# Reading an antibody interface with a BrnT family toxin

The target is a BrnT family toxin from Pseudomonadota, and the binder is an antibody Fv.

Target sequence: MKAAFDLILDDGSGVLPFEWDTNKDLENQKKHGISFEDAAEIFQNETLTAEDESSVGELREVSIGRLGPDGNAPLILCVVHTDRGGAYRLISARKATSHERSNFDVYFKKTYH

Starting binder: VH: QVQLQESGPGLVKPSETLSLTCTVSGFSVNSISWHWVRQAPGKGLEWLGVIWRDRTTSYNTPFTSRLTISVDTSKNQFSLKLSSVTAADTAVYYCARTEFSYKAHWGQGTLVTVSS VL: EIVLTQSPDFQSVTPKEKVTITCRASQSDDITVHWYQQKPDQSPKLLIKHDSILESGIPSRFSGSGSGTDFTLTINSLEAEDAATYYCQQNYDWIFTFGQGTKLEIK

Modelled complex:
Amino acid sequence: MKAAFDLILDDGSGVLPFEWDTNKDLENQKKHGISFEDAAEIFQNETLTAEDESSVGELREVSIGRLGPDGNAPLILCVVHTDRGGAYRLISARKATSHERSNFDVYFKKTYH
Amino acid sequence: QVQLQESGPGLVKPSETLSLTCTVSGFSVNSISWHWVRQAPGKGLEWLGVIWRDRTTSYNTPFTSRLTISVDTSKNQFSLKLSSVTAADTAVYYCARTEFSYKAHWGQGTLVTVSS
Amino acid sequence: EIVLTQSPDFQSVTPKEKVTITCRASQSDDITVHWYQQKPDQSPKLLIKHDSILESGIPSRFSGSGSGTDFTLTINSLEAEDAATYYCQQNYDWIFTFGQGTKLEIK
């Protein structure tokens, strides 16, 4: 069963459409303690996105981004998604590893003034 | 507004089954996952178990042989049964709704005393 | 399973002081932590979700952070109404756990 969710961007720039399988969302909550609705919120903030080299058949992307307020040691998530008709289809979400966080932090240094 | 209210006997004899019901208003019991949490007098919070949205259950390890959580859709309720109780099961019992991985909605709690 | 250990168990505090409560996870840094306040004879109340996100209606003097397996709740200027017991909580791998609690009393 599919759920649809529209993320209204806080900066007023628009709406990002999301979808997911409700069973996958429940499995993610059971395993990682993170819902796809919460995970979608990383797209309020800048993300570091790359192709998921481990995927087979369907092109997947991995986005690394901040959940919640910026500050000392912010929470960084790793969200796997694919495109479905212009919507983000969420597949999995978890806390970023130390390596993924390190890459995210380096990227930010290159993009900040 | 979502409201949760625990109900059931306040006194249960040792070796019997503790049975509690949480009545849900303002929200469908079928739409989300529901928890039982207890607190012995003067002690901390202890998670007992959850009935997930897909109606599978997860129970805290010490309770796996004694605990049953179930849903009654027709009454918009979910229930707890804890078998073979002892004085150690005396506690305030709370029902709670998961807002994802955290519990933003709690019942008021009901004291259950296990005594001869 | 993950054990959450809070420190201190108890602290007597003076109004207007900064208070820090810690919660340490026994293993895995894949978790996020939520914080609850419980006053005597009341249900727990959610304060902070996912380490640092303030729940709606919670005063800004409360804040939270996490690093690795160490998580903190901070009250920047304690008020008398903040006398309560505070719990951290996580869920991972189908299991939910609470820390043992930290009781704050007013001097």
């Amino acid at each position: 069963m599919k759920a649809a969710f529209d993320l209204i961007l806080d900066d007023g720039s628009g709406v990002l459409p999301f979808e997911w399988d409700t069973n996958k969302d429940l499995e993610n909550q059971k395993k990682h303690g993170i819902s796809f609705e919460d995970a979608a919120e990383i797209f309020q903030n800048e993300t570091l996105t790359a192709e998921d080299e481990s995927s087979v058949g369907e092109l997947r992307e991995v986005s690394i981004g901040r959940l919640g307020p910026d500050g000392n040691a912010p929470l960084i998530l790793c969200v796997v998604h694919t495109d479905r008709g212009g919507a983000y289809r969420l597949i999995s979400a978890r806390k970023a590893t130390s390596h993924e966080r390190s890459n995210f932090d380096v990227y930010f240094k290159k993009t900040y003034h | 507004q979502v409201q949760l209210q625990e109900s059931g006997p306040g006194l249960v004899k040792p070796s019997e089954t503790l049975s509690l019901t949480c009545t849900v208003s303002g929200f469908s019991v079928n739409s989300i996952s529901w928890h039982w949490v207890r607190q012995a007098p003067g002690k901390g919070l202890e998670w007992l178990g959850v009935i997930w949205r897909d109606r599978t259950t997860s129970y805290n390890t010490p309770f796996t042989s004694r605990l049953t959580i179930s849903v009654d859709t027709s009454k918009n309720q979910f229930s707890l049964k804890l078998s073979s109780v002892t004085a150690a099961d005396t506690a305030v019992y709370y029902c709670a709704r998961t807002e994802f991985s955290y519990k933003a909605h709690w019942g008021q709690g009901t004291l259950v005393t296990v005594s001869s | 399973e993950i054990v959450l250990t809070q420190s201190p168990d108890f602290q007597s505090v003076t109004p207007k002081e900064k208070v820090t409560i810690t919660c340490r996870a026994s293993q895995s840094d894949d978790i996020t932590v939520h914080w609850y306040q419980q006053k005597p004879d009341q249900s727990p109340k959610l304060l902070i979700k996912h380490d640092s996100i303030l729940e709606s209606g919670i005063p800004s003097r409360f804040s939270g952070s996490g690093s690795g397996t160490d998580f903190t709740l901070t009250i920047n200027s304690l008020e008398a109404e903040d006398a309560a017991t505070y719990y951290c909580q996580q869920n991972y791998d189908w299991i939910f756990t609470f820390g043992q609690g930290t009781k704050l009393e007013i001097k």

The site includes a helical stretch from target T22 to H32, the G33–S35 loop, acidic E37 and D38, nonpolar L67 and L75, and K95 on a strand. Numbering is sequential along each chain.

All structures and binding outcomes here are computed, not measured. Each design is compared with the reference, the best binder so far, initially the starting one.

## Design 1

Heavy W52 rests against target L26 and K30, while heavy Y102 grazes D38. Does heavy W52->E/Y102->F affect binding?

Prediction: It seems to; binding weakens sharply. No reliable pose emerges. Losing tryptophan's broad packing surface is a plausible cause, though the mutations are not separated.

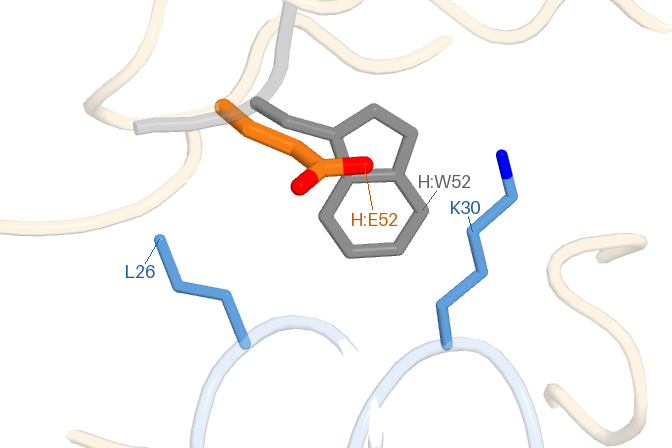
Heavy W52->E beside target L26 and K30, with the old side chain gray, the new one orange and target residues blue. Only one of the repeated predictions is pictured each time, with dashes for its possible hydrogen bonds; a bond that most other predictions lack is treated as absent in the text.

## Design 2

Heavy D54 touches target L26 and forms a salt bridge with K30, light D51 skims L75, and light I53 lies against L67 and G68. True or false: does heavy D54->Y/light D51->E/light I53->L weaken binding?

Prediction: True, greatly. The pose is uncertain. Tyrosine cannot keep the salt bridge, but either light mutation may contribute.

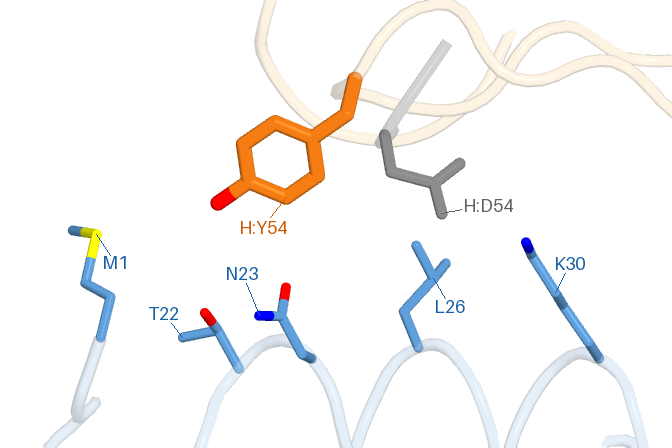
Heavy D54->Y, laid onto the reference pose, near target T22, L26 and K30.

## Design 3

Would heavy D54->E alone, at the residue contacting target L26 and K30, make a better or a worse binder?

Prediction: A much worse binder, with no dependable pose. Glutamate keeps the charge but adds a methylene, suggesting that this CDR-H2 position depends on aspartate's shorter reach.

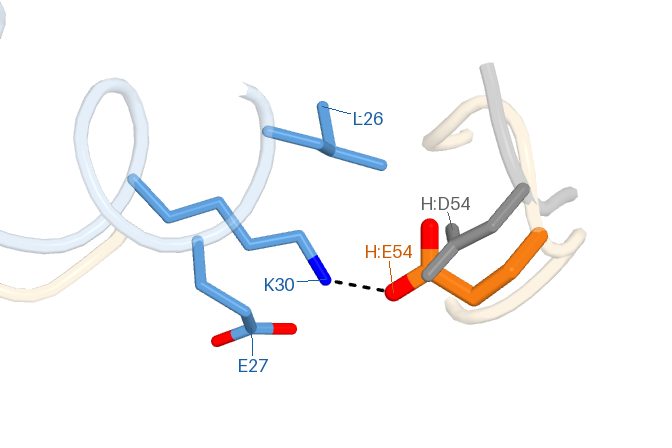
Heavy D54->E with target L26, E27 and K30.

## Design 4

Heavy S33 brushes target L26, and light S52 sits against P69. How does heavy S33->R/light S52->D rate for binding?

Prediction: Very harmful, most likely. The complex is too uncertain to assign contacts. Both small serines become charged residues beside nonpolar groups, which may cause crowding or costly burial of charge.

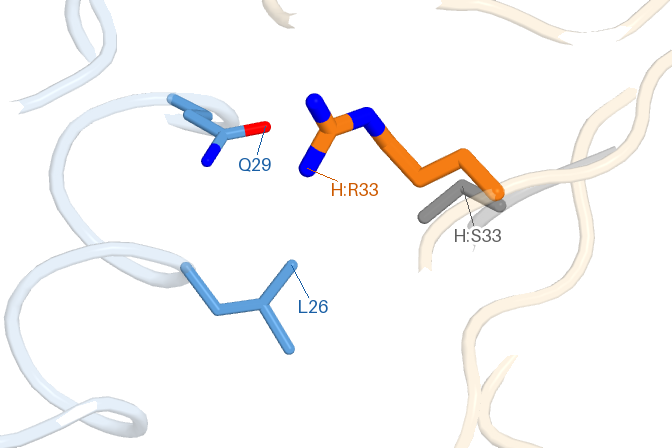
Heavy S33->R, laid onto the reference pose, near target L26 and Q29.

## Design 5

Light H50 hydrogen-bonds to target D38 and leans on L67 and L75. Would light H50->N tighten or loosen the grip?

Prediction: Loosen it considerably, leaving no convincing pose. Asparagine can still form hydrogen bonds, so the ring's reach and packing surface probably matter.

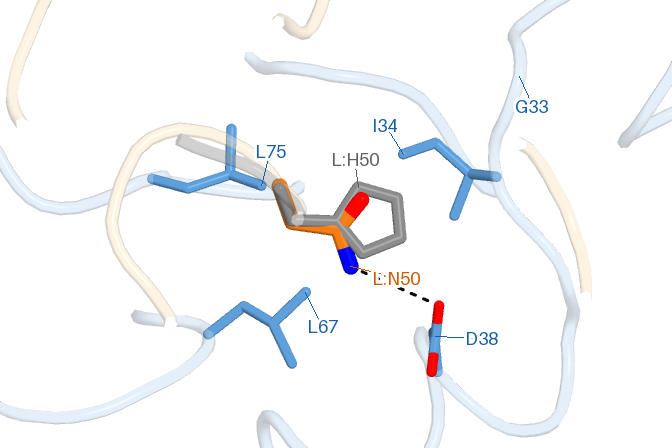
Light H50->N among target I34, D38, L67 and L75.

## Design 6

Heavy W52 covers target L26 and K30, and light N91 hydrogen-bonds to the Q29 backbone. Does heavy W52->Y/light N91->F change binding?

Prediction: Apparently so; it becomes far weaker. The binder cannot be placed confidently. Tyrosine offers a smaller ring and phenylalanine has no polar side-chain group, so either could be responsible.

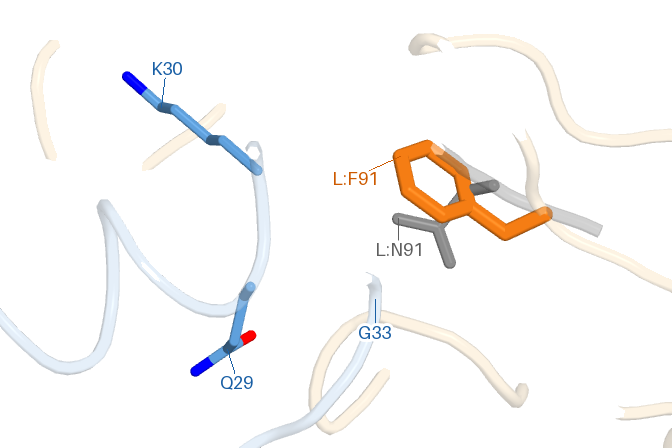
Light N91->F near target Q29, K30 and G33.

## Design 7

Heavy W52 contacts target L26 and K30, and light Y92 grazes K30–H32. Light W94 lies along K30 and K31, with a backbone bond to K30. True or false: is heavy W52->D/light Y92->D/light W94->Y a weaker binder?

Prediction: True, by a wide margin. No trustworthy pose results. Replacing two aromatics with aspartates and shrinking a third may remove too much packing.

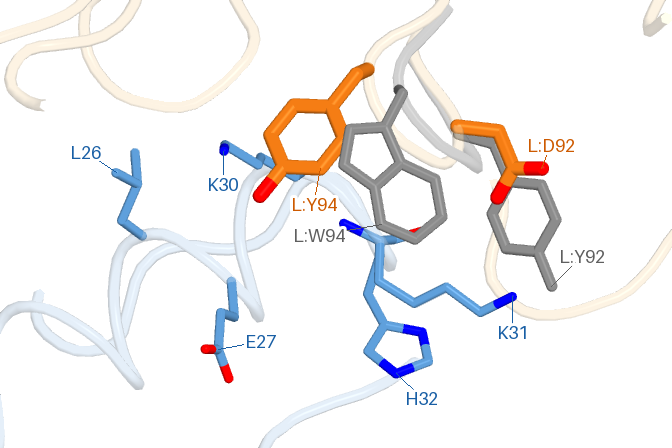
Light W94->Y/Y92->D, laid onto the reference pose, near target K30, K31 and H32.

## Design 8

Light S52 touches target P69, while light D93 bonds backbone to backbone with K30 and K31. Does light S52->F/D93->Y give a better or a worse binder?

Prediction: A far worse one, with its placement unresolved. The added rings might crowd the interface or distort the CDR-L3 backbone.

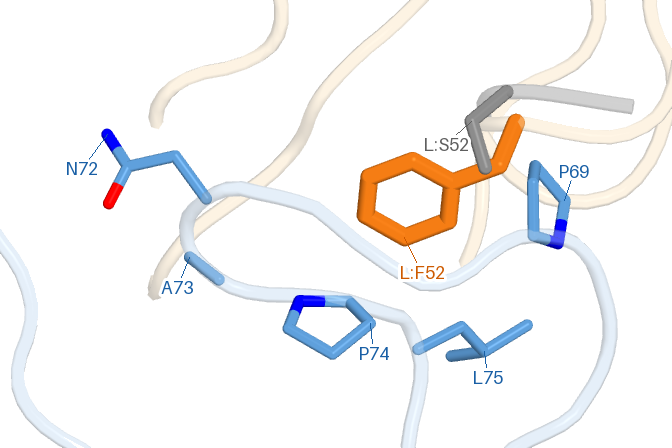
Light S52->F near target P69, P74 and L75.

## Design 9

Heavy S101 touches target G33 and bonds to its backbone. The backbone of light I31 bonds to K95, and that of light D93 to K30 and K31. How would you rate heavy S101->T/light I31->K/light D93->Y?

Prediction: Most likely very harmful, with no clear pose. The new lysine may repel target K95. Light D93->Y also appears in design 8, but never alone.

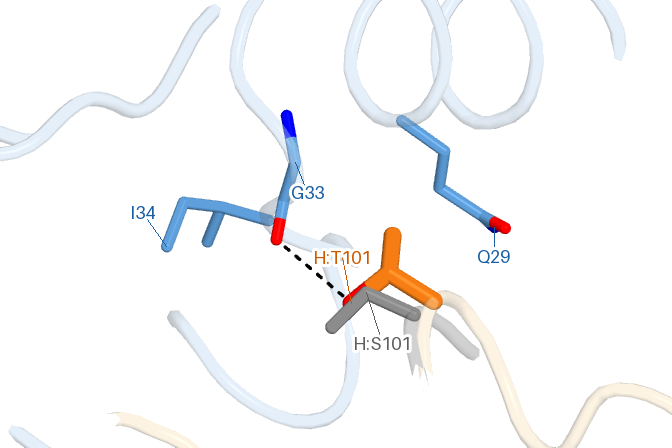
Heavy S101->T beside target Q29, G33 and I34.

## Design 10

Light T32, in CDR-L1, rests on target L75. Would light T32->F tighten or loosen the hold?

Prediction: Tighten it greatly, making this the reference. The ring reaches target H32, G33, I34, L75, L77 and K95, probably filling a largely nonpolar hollow that threonine leaves open. Light H50 gains contact with I34 and a bond to the G33 backbone. The gain comes although heavy F100 leaves S35 and E37, heavy S101 loses its G33 bond, and heavy D54 nears like-charged E27.

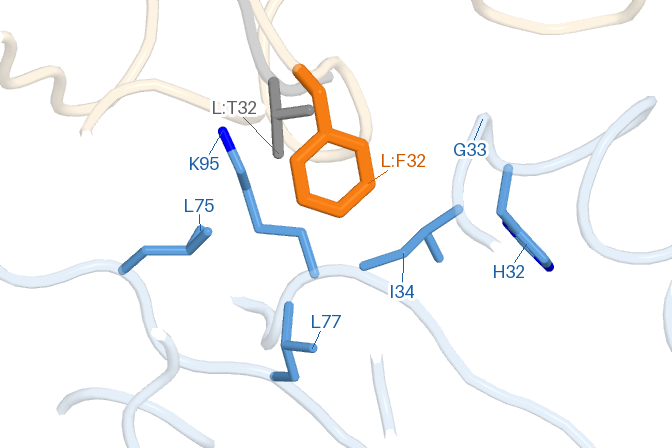
Light T32->F among target H32, G33, I34, L75, L77 and K95.

## Design 11

Heavy S101 now hydrogen-bonds to target S35 and, through its backbone, to D38. Does heavy S101->Y affect binding?

Prediction: It seems to; binding weakens. Tyrosine lies against S35 but makes neither bond. Its bulk probably keeps CDR-H3 from settling onto this polar patch.

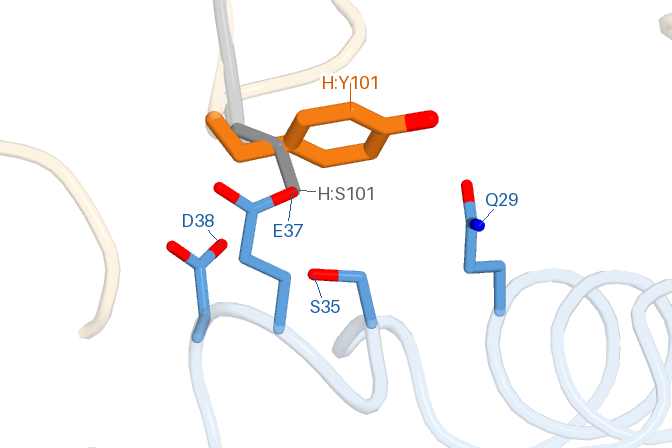
Heavy S101->Y near target S35, E37 and D38.

## Design 12

Heavy F100 skims target D38, heavy S101 bonds to S35 and D38, and light F32 spans H32–I34, L75, L77 and K95. True or false: does heavy F100->G/heavy S101->T/light F32->V weaken binding?

Prediction: True, it becomes weaker. Valine retains only I34 and L75, threonine shifts to Q29, G33 and I34, and glycine makes only glancing contact. Light H50 returns to its starting partners. An underfilled hollow is a likely explanation, though the heavy mutations may share the cost.

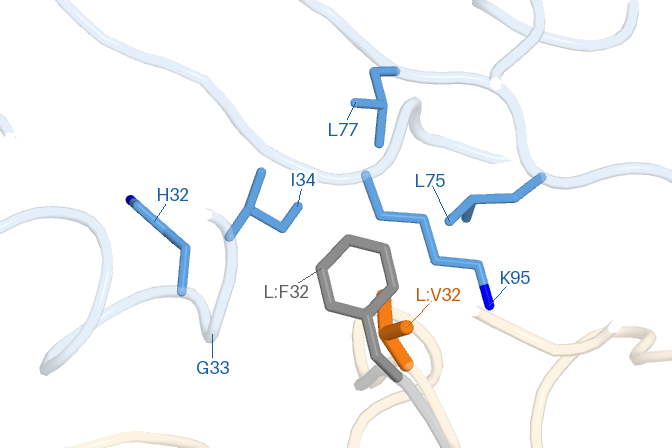
Light F32->V among target H32, I34, L75, L77 and K95.

## Design 13

Heavy R53 bonds to the target's T22 backbone and touches L26. Light W94 lies against K30 and K31, with a backbone bond to K30. Is heavy R53->E/light W94->Q a better or a worse binder?

Prediction: A better binder, and the new reference. Glutamate keeps only L26, while glutamine keeps both K30 interactions. Light N91 gains a bond to the G33 backbone, heavy S101 gains a side-chain bond to D38, and heavy D54 no longer sits close to E27. These indirect adjustments may explain the gain, which neither mutation can claim alone.

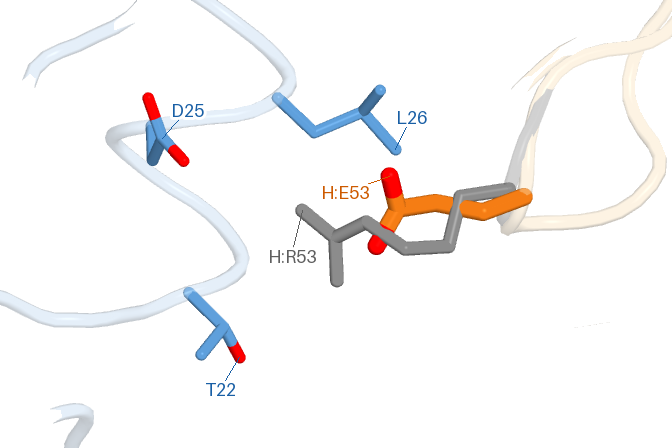
Heavy R53->E beside target T22, D25 and L26.

## Design 14

Light S52, in CDR-L2, contacts target P69. How does light S52->E rate?

Prediction: Harmful, most likely. Glutamate reaches P74 and L75 and bonds to the L75 backbone. However, heavy E53 loses L26, heavy S101 loses a bond to D38, and light D30 loses one to target H32. Accommodating the longer side chain seems to cost more elsewhere than it gains locally.

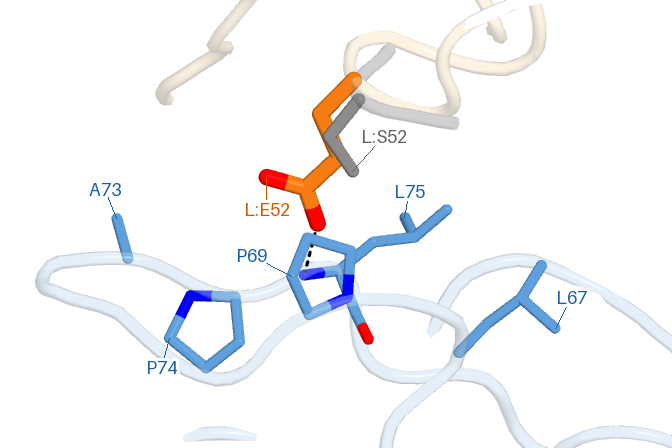
Light S52->E near target P69, P74 and L75.

## Design 15

Heavy S101 bonds to target S35 and D38, light I31 bonds through its backbone to K95, and light S52 meets P69. Would heavy S101->G/light I31->E/light S52->V tighten or loosen the grip?

Prediction: Loosen it markedly. Glutamate preserves the K95 bond and valine adds L75, but glycine merely brushes G33. Light D30 and F32 lose their contacts with target H32, and light N91 loses its G33 bond. The thinner hydrogen-bond network probably outweighs the added packing.

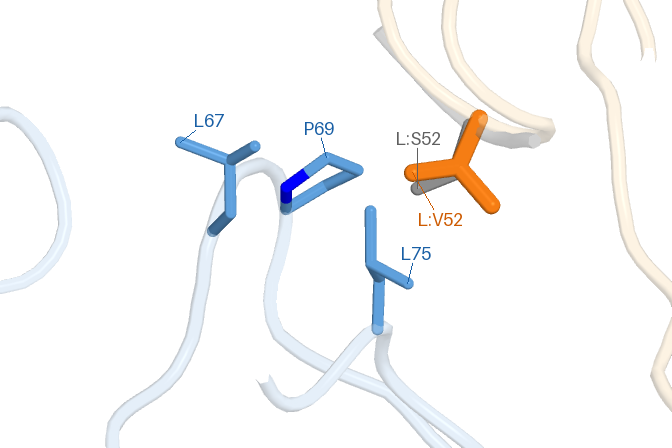
Light S52->V with target L67, P69 and L75.

## Design 16

Heavy T56 hydrogen-bonds to target K30, light D30 bonds to target H32, and light D51 forms a salt bridge with K95. Does heavy T56->S/light D30->E/light D51->F alter binding?

Prediction: It appears to; binding falls steeply. Serine keeps the K30 bond, but glutamate only grazes H32 and K95, and phenylalanine trades the salt bridge for L75 contact. Light I31 and heavy S101 lose hydrogen bonds, although heavy F100 gains packing. Disrupted polar pairing around K95 is one likely cause.

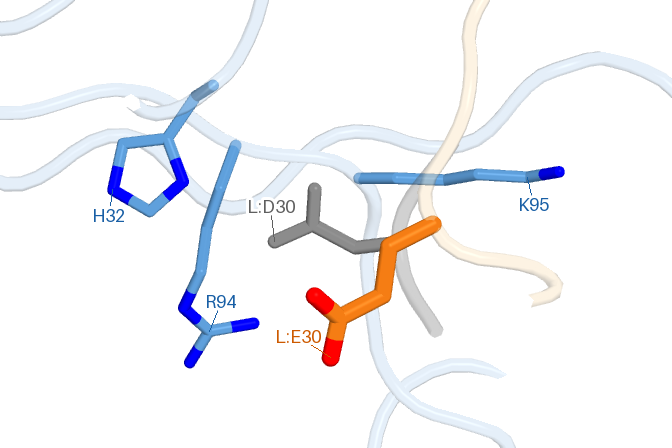
Light D30->E near target H32, R94 and K95.

## Design 17

Heavy E53 touches target L26, while heavy I32 and T98 make no consistent target contact. True or false: does heavy I32->V/E53->R/T98->L weaken binding?

Prediction: False; it binds more strongly and becomes the reference. Arginine keeps L26, bonds to the T22 backbone and forms a salt bridge with D25, while heavy S101 loses its side-chain bonds to S35 and D38. Charge pairing plausibly helps, but contacts cannot explain any contribution from the other two mutations.

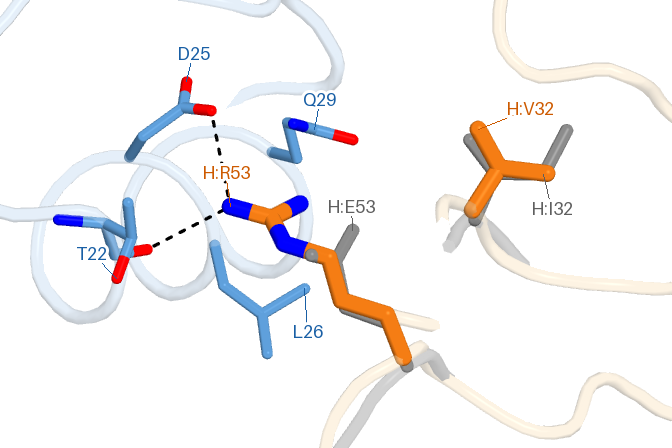
Heavy E53->R/I32->V with target T22, D25, L26 and Q29.

## Which design ranks highest?

Design 17 does, with predicted binding far better than the start. It carries heavy I32->V/T98->L and light T32->F/W94->Q, with heavy position 53 back at arginine.

Final binder: VH: QVQLQESGPGLVKPSETLSLTCTVSGFSVNSVSWHWVRQAPGKGLEWLGVIWRDRTTSYNTPFTSRLTISVDTSKNQFSLKLSSVTAADTAVYYCARLEFSYKAHWGQGTLVTVSS VL: EIVLTQSPDFQSVTPKEKVTITCRASQSDDIFVHWYQQKPDQSPKLLIKHDSILESGIPSRFSGSGSGTDFTLTINSLEAEDAATYYCQQNYDQIFTFGQGTKLEIK

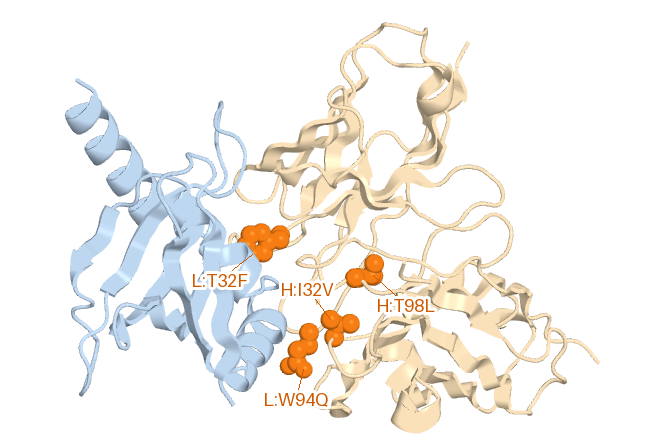
The final complex, with the target pale blue, the binder pale orange and side chains that differ from the start as orange spheres.

## What does this target want from a binder?

The predictions most clearly favor a large nonpolar ring, phenylalanine, at light 32, against target I34, L75 and L77. Around it they favor polar partners: light H50 and N91 for the G33 backbone, and aspartates at light 30 and 51 for target H32 and K95.

Along the target helix, the favored arrangement has aromatic heavy W52 over L26 and K30, short acidic heavy D54 and the hydroxyl of heavy T56 at K30, and probably basic heavy R53 at D25. Light 93 and 94 bond through their backbones, and glutamate serves at 94. Small serines suit heavy 101 and light 52.

The predictions argue against lengthening heavy D54, swapping light H50 for asparagine, or placing tyrosine at heavy 101 or glutamate at light 52. Replacing heavy W52 or light D93 also looks risky, although that evidence comes only from combined mutations.